# Fitting a minibinder to an ArsR family regulator

The surface this binder covers is mostly helical, formed by stretches near both ends of the target chain, with hydrophobic side chains lying among charged ones. The target is an archaeal transcriptional regulator of the ArsR family, and the binder is a 63-residue minibinder.

Target sequence: MLFVSEEALKKLGFVLASKYRVEIVRQLALSPMTPSQIARRTGIHISHVSLTLRDLAKENIVRCVNPERKKGRLYILTDTGKWIAKRVMMMKK

Starting binder: MDLFYRFVRFLIRFALDAGKRMSPEELKREFEREARRLGLDSERVRLFQDVLEEFIEERRRRQ

This is the structural model for those sequences.
């Protein structure tokens, strides 16, 4: 279990600052997904999904489990991402 | 950097510096007042505040 640290607070705030980040984290809490799957489920344009995933990955909130592929990259939540997801899962859409 | 994230970063620093002199309730009221003045989304502000309060309480316990 992660303790509430200053770094975790900053990452939570980072996610909360963007509806795209919130929604993508919420989707990945349900299952691992590709950018195309996320785009279809959320209605967010794939270019925005891809950029948002890159930002989340830089913050170690998500990670790509198969980075060598050019297509069909599968993303999951990290432990930090799961901690954040627990807090945002019950927000209104 | 958007307005909500700048507010969050400021809140963390302010809570670390001023939190020892103010009660959690006083801090909460000040933060809610400021968030309302800035027009920030109340649900996200409340969610963040709850977690920030946990952080402050844990830090006090360790001291």
């Amino acid at each position: 279990m992660l303790f509430v640290s200053e770094e975790a607070l900053k990452k939570l705030g980072f996610v909360l600052a963007s509806k795209y980040r919130v929604e993508i984290v919420r989707q990945l809490a349900l299952s691992p997904m590709t950018p195309s799957q996320i785009a279809r489920r959320t209605g967010i344009h794939i270019s925005h999904v891809s950029l948002t995933l890159r930002d989340l990955a830089k913050e170690n909130i998500v990670r790509c489990v198969n980075p060598e592929r050019k297509k069909g990259r599968l993303y999951i939540l990290t432990d930090t991402g799961k901690w954040i997801a627990k807090r945002v899962m019950m927000m209104k859409k | 950097m958007d307005l909500f994230y700048r507010f969050v970063r400021f809140l963390i620093r302010f809570a670390l510096d001023a939190g020892k002199r103010m009660s959690p309730e006083e801090l909460k009221r000040e933060f809610e007042r400021e968030a309302r003045r800035l027009g920030l989304d109340s649900e996200r502000v409340r969610l963040f505040q709850d977690v920030l309060e946990e952080f402050i309480e844990e830090r006090r316990r360790r001291q």

All structures and binding changes here are computed, and none has been checked by measurement. Each trial mutates the template, meaning the best binder so far.

## Trial 1

In which direction does Glu43Leu + Arg44Leu + Leu52Phe move binding?

Result: Sharply downward, by prediction.

On the binder's third helix, Glu43 and Arg44 hydrogen-bond to the target backbone at Lys92 and Leu16 respectively, while Leu52 only grazes target Leu9. The variant cannot be placed reliably. Leucine side chains cannot form hydrogen bonds, a plausible cost, though the bulkier Phe52 may also matter.

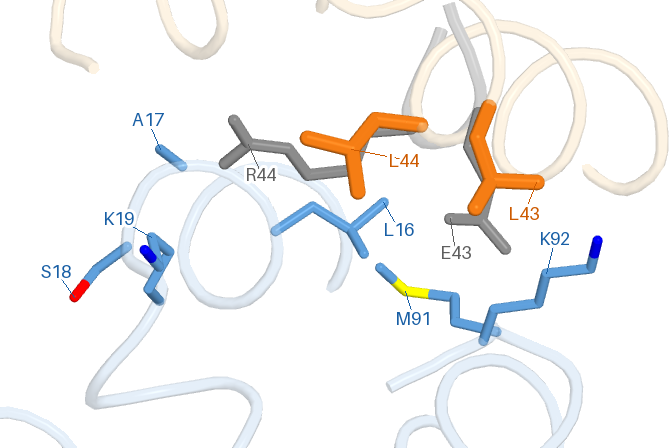
Arg44Leu and Glu43Leu near target Leu16, Met91 and Lys92, with old side chains gray, new ones orange and target residues blue. Dashes in these pictures mark polar contacts in a single prediction; the text follows the consensus of the predictions, so the two can differ.

## Trial 2

After Arg44Lys + Val51Ala + Glu58Gln, does the binder hold the target more or less avidly?

Result: More avidly, the model suggests. This becomes the template.

Binder Gln58 rests against target Phe3 and Val4 and hydrogen-bonds to the Val4 backbone, where glutamate had no lasting contact. Lys44 keeps the bond to target Leu16, and Ala51 gives up most of valine's packing. The new attachment at 58 may explain the gain, but no mutation is tested alone.

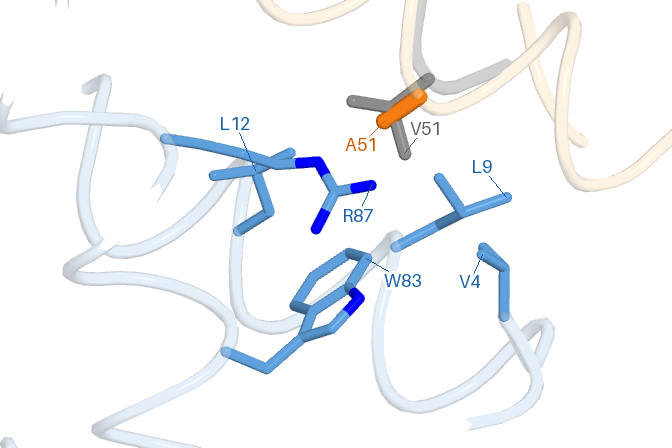
Val51Ala among target Val4, Leu9, Leu12, Trp83 and Arg87.

## Trial 3

What does Phe4Leu + Phe48Trp do to affinity?

Result: It greatly lowers predicted affinity.

Phe4, on the binder's first helix, covers target Leu16 and Ala17, while Phe48, on the third, lies against target Leu9, Leu12 and Gly13. No dependable complex emerges. Tryptophan may be too large so close to the target helix, and leucine may cover less than the ring it replaces.

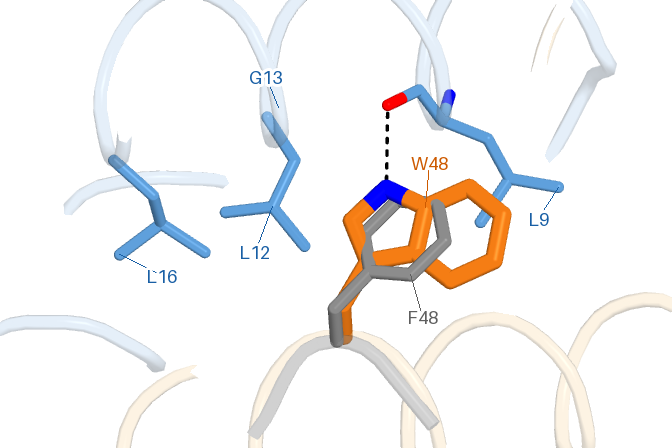
Phe48Trp beside target Leu9, Leu12, Gly13 and Leu16.

## Trial 4

How, does Lys44Met change binding?

Result: It erodes modelled binding.

Methionine still touches target Leu16 and Met91, but cannot donate lysine's hydrogen bond to the Leu16 backbone. Nearby, binder Leu47 and Phe48 also lose some packing. This single mutation suggests that position 44 needs a donor at its tip as well as a long hydrocarbon stem.

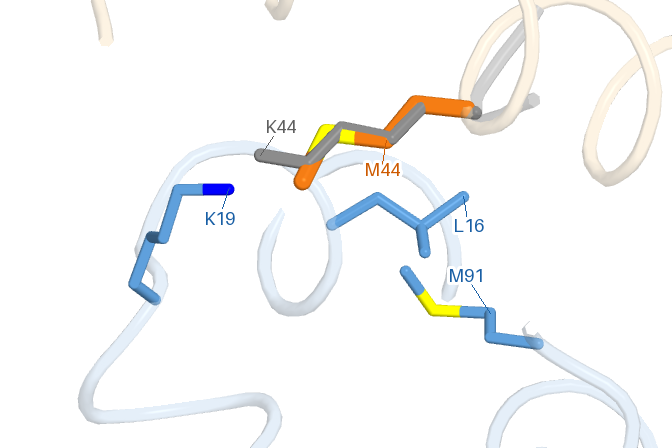
Lys44Met with target Leu16, Lys19 and Met91.

## Trial 5

Which way does binding go with Ala51Ser + Phe55Gln?

Result: Steeply downward in the prediction.

On the binder's third helix, Phe55 spans target Val4, Ser5, Glu6 and Leu9, and Ala51 skims a largely hydrophobic patch beside it. The variant has no trustworthy placement. Both replacements are polar, so burying them probably costs water contacts without restoring the ring's packing.

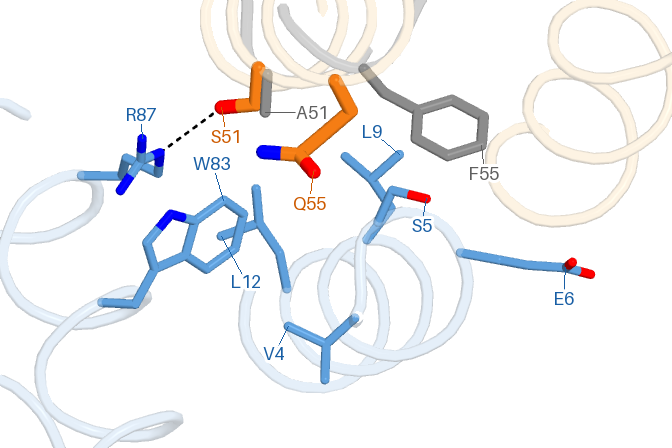
Phe55Gln and Ala51Ser near target Val4, Leu9, Leu12 and Trp83.

## Trial 6

Does Phe55Ala + Gln58Tyr make binding more or less avid?

Result: Less avid, as computed.

Of the ring's contacts, binder Ala55 keeps only target Val4. Tyr58 touches target Phe3 but lacks glutamine's hydrogen bond to the Val4 backbone. Either loss could loosen this end of the helix.

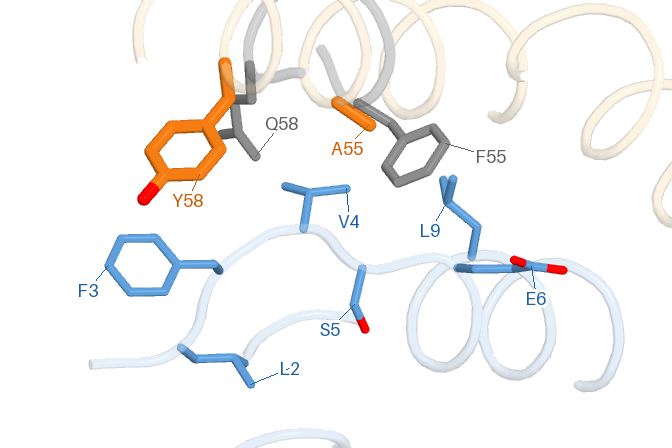
Phe55Ala and Gln58Tyr beside target Phe3, Val4, Glu6 and Leu9.

## Trial 7

What happens to affinity with Glu54Leu + Phe55Tyr + Arg62Gln?

Result: It is expected to fall.

Binder Glu54 forms a salt bridge with target Arg87, which leucine hardly reaches. Tyr55 keeps phenylalanine's partners, and position 62 brushes target Phe3 either way. The missing charge pair is the visible suspect, although tyrosine's hydroxyl may carry its own cost.

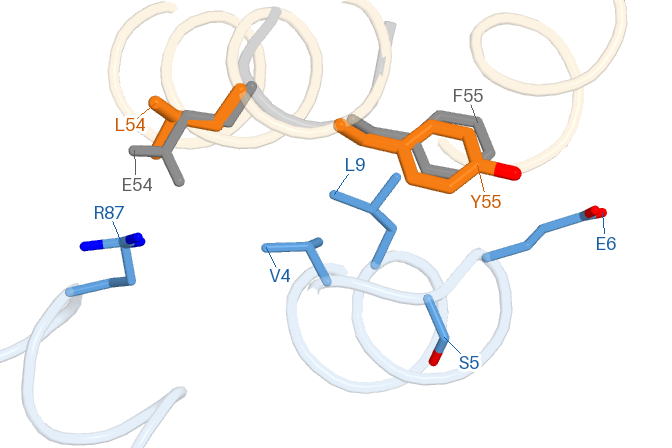
Phe55Tyr and Glu54Leu with target Val4, Glu6, Leu9 and Arg87.

## Trial 8

How does Phe4Lys + Leu47Asp alter binding?

Result: It severely erodes predicted binding.

Binder Leu47 nestles among target Leu12, Leu16, Arg87 and Met91, and binder Phe4 also covers that Leu16. The model finds no convincing arrangement for the variant. Charged groups are costly to bury, which probably makes them poor partners for this mostly hydrophobic surface.

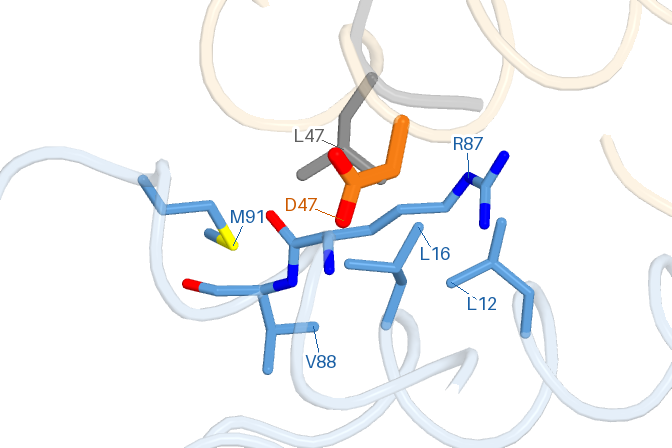
Leu47Asp, overlaid on the template's pose, near target Leu12, Leu16, Arg87 and Met91.

## Trial 9

In which direction does Met1Phe + Lys44Tyr + Phe48Met shift binding?

Result: Far downward, by computation.

Binder Met1 has no stable contact, whereas Lys44 bonds to the target's Leu16 backbone and Phe48 meets target Leu9, Leu12 and Gly13. The variant's position is uncertain. A rigid tyrosine may fail to reproduce lysine's bond, but the mutations' effects cannot be separated.

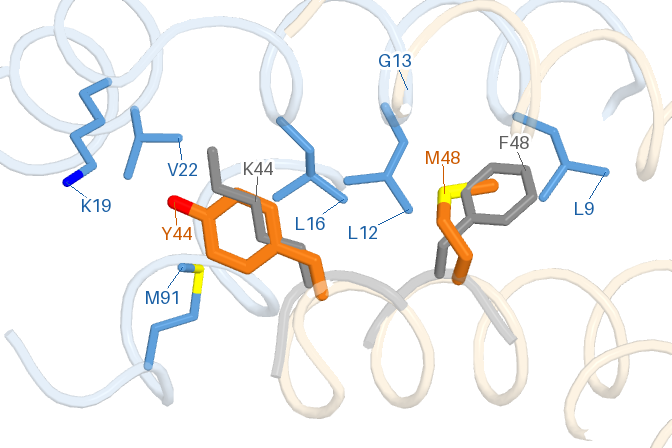
Phe48Met and Lys44Tyr beside target Leu9, Leu12, Leu16 and Met91.

## Trial 10

After Phe4Ile + Tyr5Lys + Glu43Ala, is the target held more or less avidly?

Result: Much less avidly, the prediction says.

Binder Phe4 and Tyr5 together cover target Gly13, Phe14, Leu16 and Ala17, while Glu43 bonds to the target's Lys92 backbone. With no reliable structure for the variant, one can only infer that losing both rings and that bond together removes too much support.

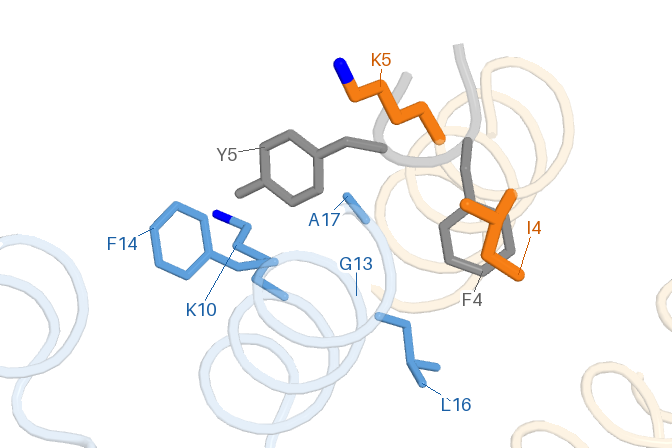
Phe4Ile and Tyr5Lys facing target Lys10, Gly13, Phe14, Leu16 and Ala17.

## Trial 11

What does Tyr5Gln do to affinity?

Result: It raises predicted affinity, and the mutation joins the template.

Tyrosine lies against target Gly13 and Phe14. Glutamine keeps the Phe14 contact and reaches target Ala17 instead of Gly13. A ring appears unnecessary here, and a slimmer, flexible polar side chain may fit this part of the target helix more comfortably.

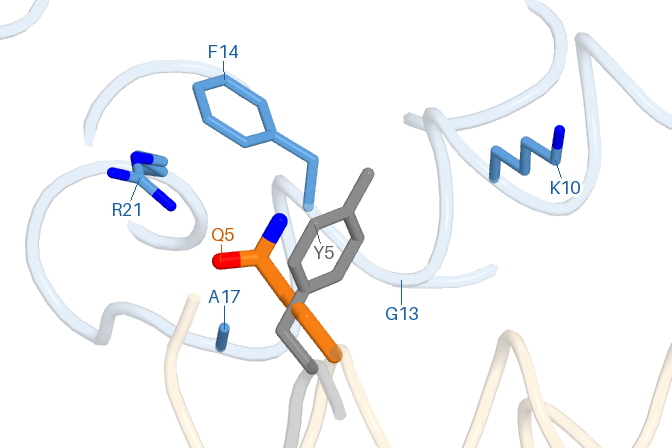
Tyr5Gln near target Gly13, Phe14 and Ala17.

## Trial 12

Briefly, how does Leu47Tyr + Ala51Val + Arg62Gln change binding?

Result: It weakens modelled binding drastically.

In this template, Leu47 contacts target Arg87 and Met91, Ala51 meets target Trp83, and Arg62 grazes target Phe3. The variant settles into no credible complex. Enlarging two residues one helical turn apart may crowd the interface.

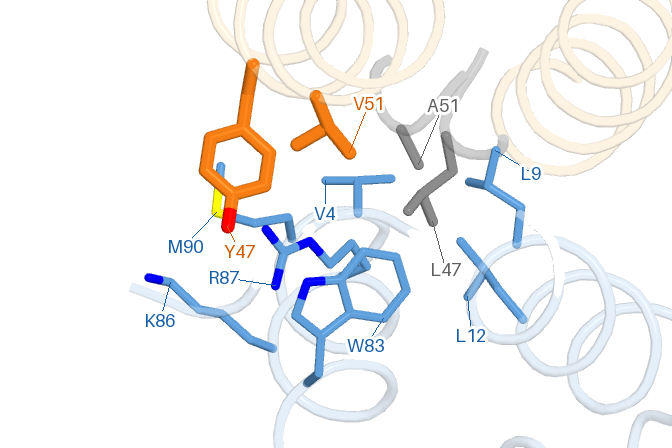
Ala51Val and Leu47Tyr among target Leu12, Trp83, Arg87 and Met90.

## Trial 13

Which way does Phe4Leu + Leu52Tyr + Gln58Ile send binding?

Result: Strongly downward, as modelled.

Binder Phe4 covers target Gly13, Leu16 and Ala17, Leu52 scarcely reaches target Leu9, and Gln58 bonds to the target's Val4 backbone. The new contacts cannot be read with confidence. Isoleucine cannot make glutamine's bond, and losing the ring at 4 or adding one at 52 may compound that.

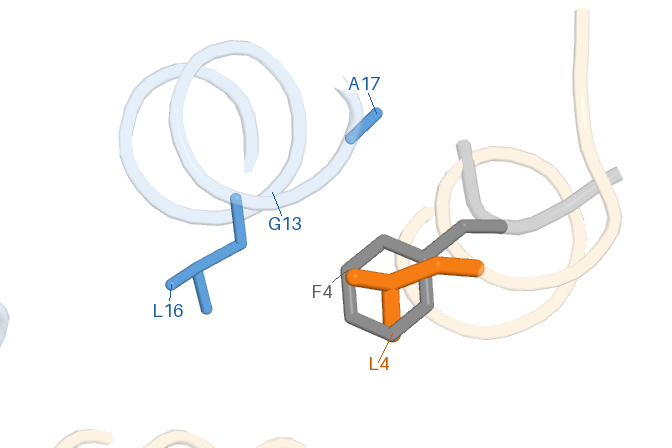
Phe4Leu beside target Gly13, Leu16 and Ala17.

## Trial 14

Is binding more or less avid after Leu16Ile + Ala51Val?

Result: Apparently neither; predicted binding is about the same, and the template stays.

Binder position 16 only brushes target Glu6 with either residue. Val51 extends alanine's contact with target Trp83 to target Val4, Leu9, Leu12 and Arg87. The extra packing brings no evident gain, suggesting that position 51 accepts either small hydrophobic residue.

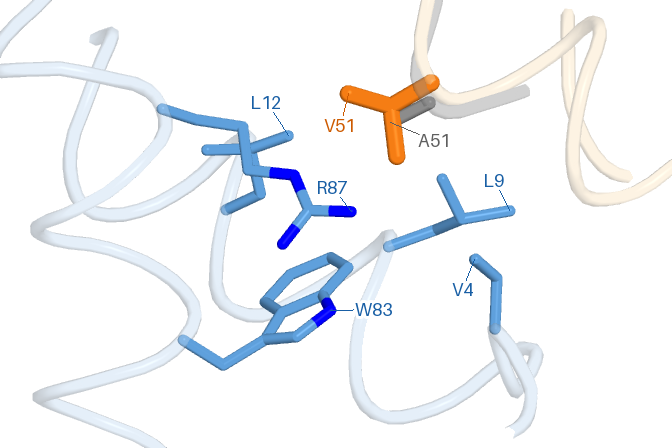
Ala51Val with target Val4, Leu9, Leu12, Trp83 and Arg87.

## Trial 15

What effect does Leu47Phe + Phe55Leu have on affinity?

Result: Computed affinity drops a long way.

Binder Phe47 keeps target Met91 but trades Arg87 for Met90. Leu55 retains target Val4 and Leu9 while losing Ser5 and Glu6, and binder Ala51 parts from target Trp83. The swap leaves the binder's composition unchanged, so shape at each site seems to matter beyond hydrophobicity.

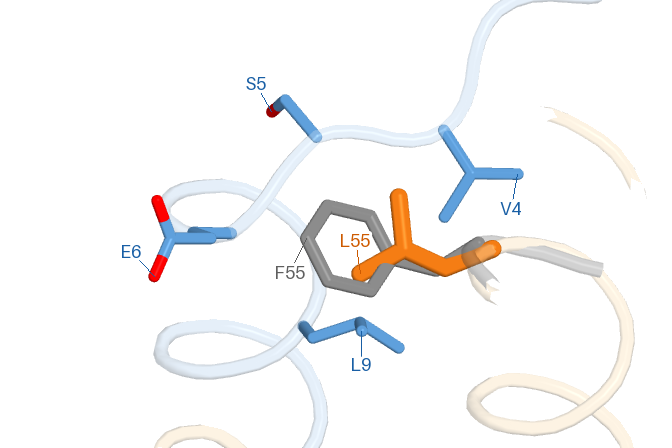
Phe55Leu against target Val4, Ser5, Glu6 and Leu9.

## Trial 16

How does Glu43Val + Leu47Met + Glu54Arg affect binding?

Result: It is predicted to erode binding heavily.

Binder Glu43 bonds to the target's Lys92 backbone, Leu47 touches target Arg87 and Met91, and Glu54 pairs with that arginine. The variant yields no dependable fit. Valine cannot keep the hydrogen bond, and Arg54 probably turns attraction into repulsion.

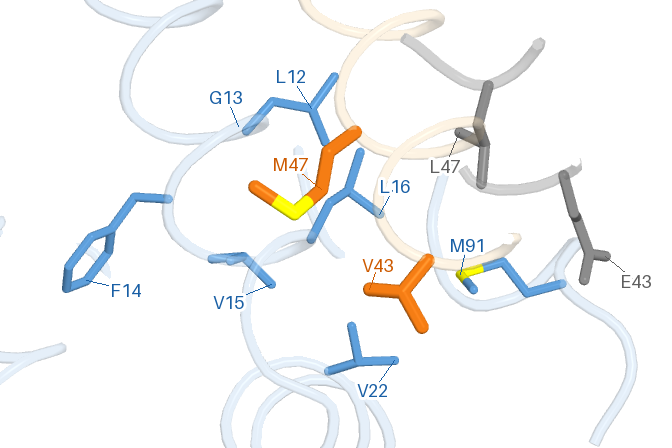
Leu47Met and Glu43Val, overlaid on the template's pose, near target Leu12, Leu16 and Met91.

## Trial 17

In which direction does binding move with Phe31Ile + Phe48Gln?

Result: Upward, by prediction. Both mutations enter the template.

Binder Gln48 keeps phenylalanine's contact with target Leu12 and hydrogen-bonds to the target backbone at Leu9 and Gly13. Glycine leaves the backbone accessible, which may let an amide satisfy its polar groups amid leucines. The gain comes despite some lost packing by binder Phe4 and Val8. Position 31, on the binder's second helix, has no lasting target contact before or after, but could contribute through the fold.

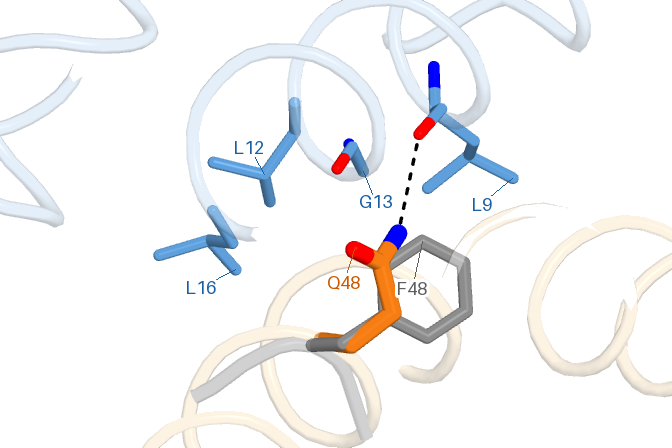
Phe48Gln beside target Leu9, Leu12, Gly13 and Leu16.

## Trial 18

After Ile12Thr, does the binder hold on more or less avidly?

Result: Less avidly, according to the model.

Ile12, on the binder's first helix, lies across target Glu6, Leu9 and Lys10, whereas threonine reaches only Glu6. Binder Phe4 and Val8 regain contacts without making up the difference. The site seems to need enough hydrocarbon to cover the leucine and the lysine's stem.

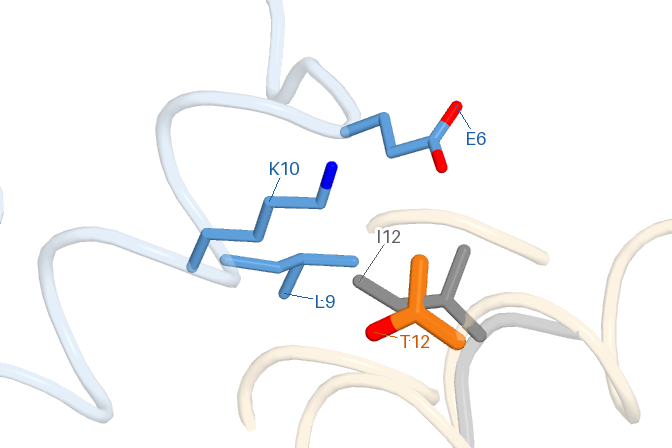
Ile12Thr with target Glu6, Leu9 and Lys10.

## Trial 19

What does Ile12Thr + Phe55Tyr do to affinity?

Result: It lowers predicted affinity greatly.

Binder Thr12 only skims target Glu6 and Leu9, and binder Arg9 loses contact with target Lys10. Tyr55 keeps the same partners as phenylalanine. The drop exceeds that from Ile12Thr alone, implying that the hydroxyl at 55 is unwelcome here, though its own contacts do not show why.

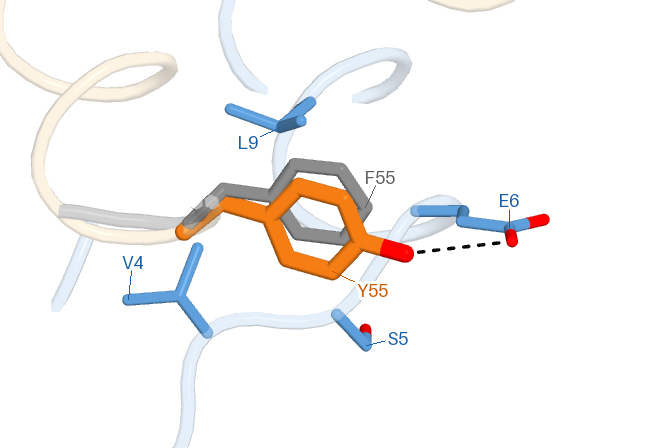
Phe55Tyr beside target Val4, Ser5, Glu6 and Leu9.

## What this target wants

The best design is the template from trial 17, predicted to bind far better than the start and modelled with a confident interface. It carries Tyr5Gln + Phe31Ile + Arg44Lys + Phe48Gln + Val51Ala + Glu58Gln.

Final binder: MDLFQRFVRFLIRFALDAGKRMSPEELKREIEREARRLGLDSEKVRLQQDALEEFIEQRRRRQ

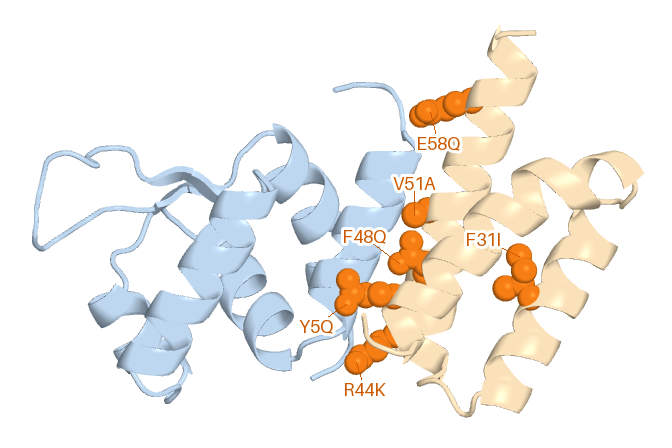
The whole final complex, with the target pale blue, the binder pale orange and side chains that differ from the start as orange spheres.

The predictions favor a third helix whose polar side chains reach the target's backbone: Glu43 to target Lys92, Lys44 to target Leu16, Gln48 to target Leu9 and Gly13, and Gln58 to target Leu2 and Val4. An acidic residue at binder position 54 complements target Arg87.

Around these bonds they favor closely fitted hydrophobic residues on the binder: phenylalanine at 4 and 55, isoleucine at 12, leucine at 47, and alanine or valine at 51. Glutamine is preferred to tyrosine at 5.

They argue most directly against removing the hydrogen-bond donor at 44 or making 12 smaller and polar. Combined mutations also caution against replacing either phenylalanine, putting a charge or ring at 47, placing tryptophan at 48, or giving up the salt bridge at 54.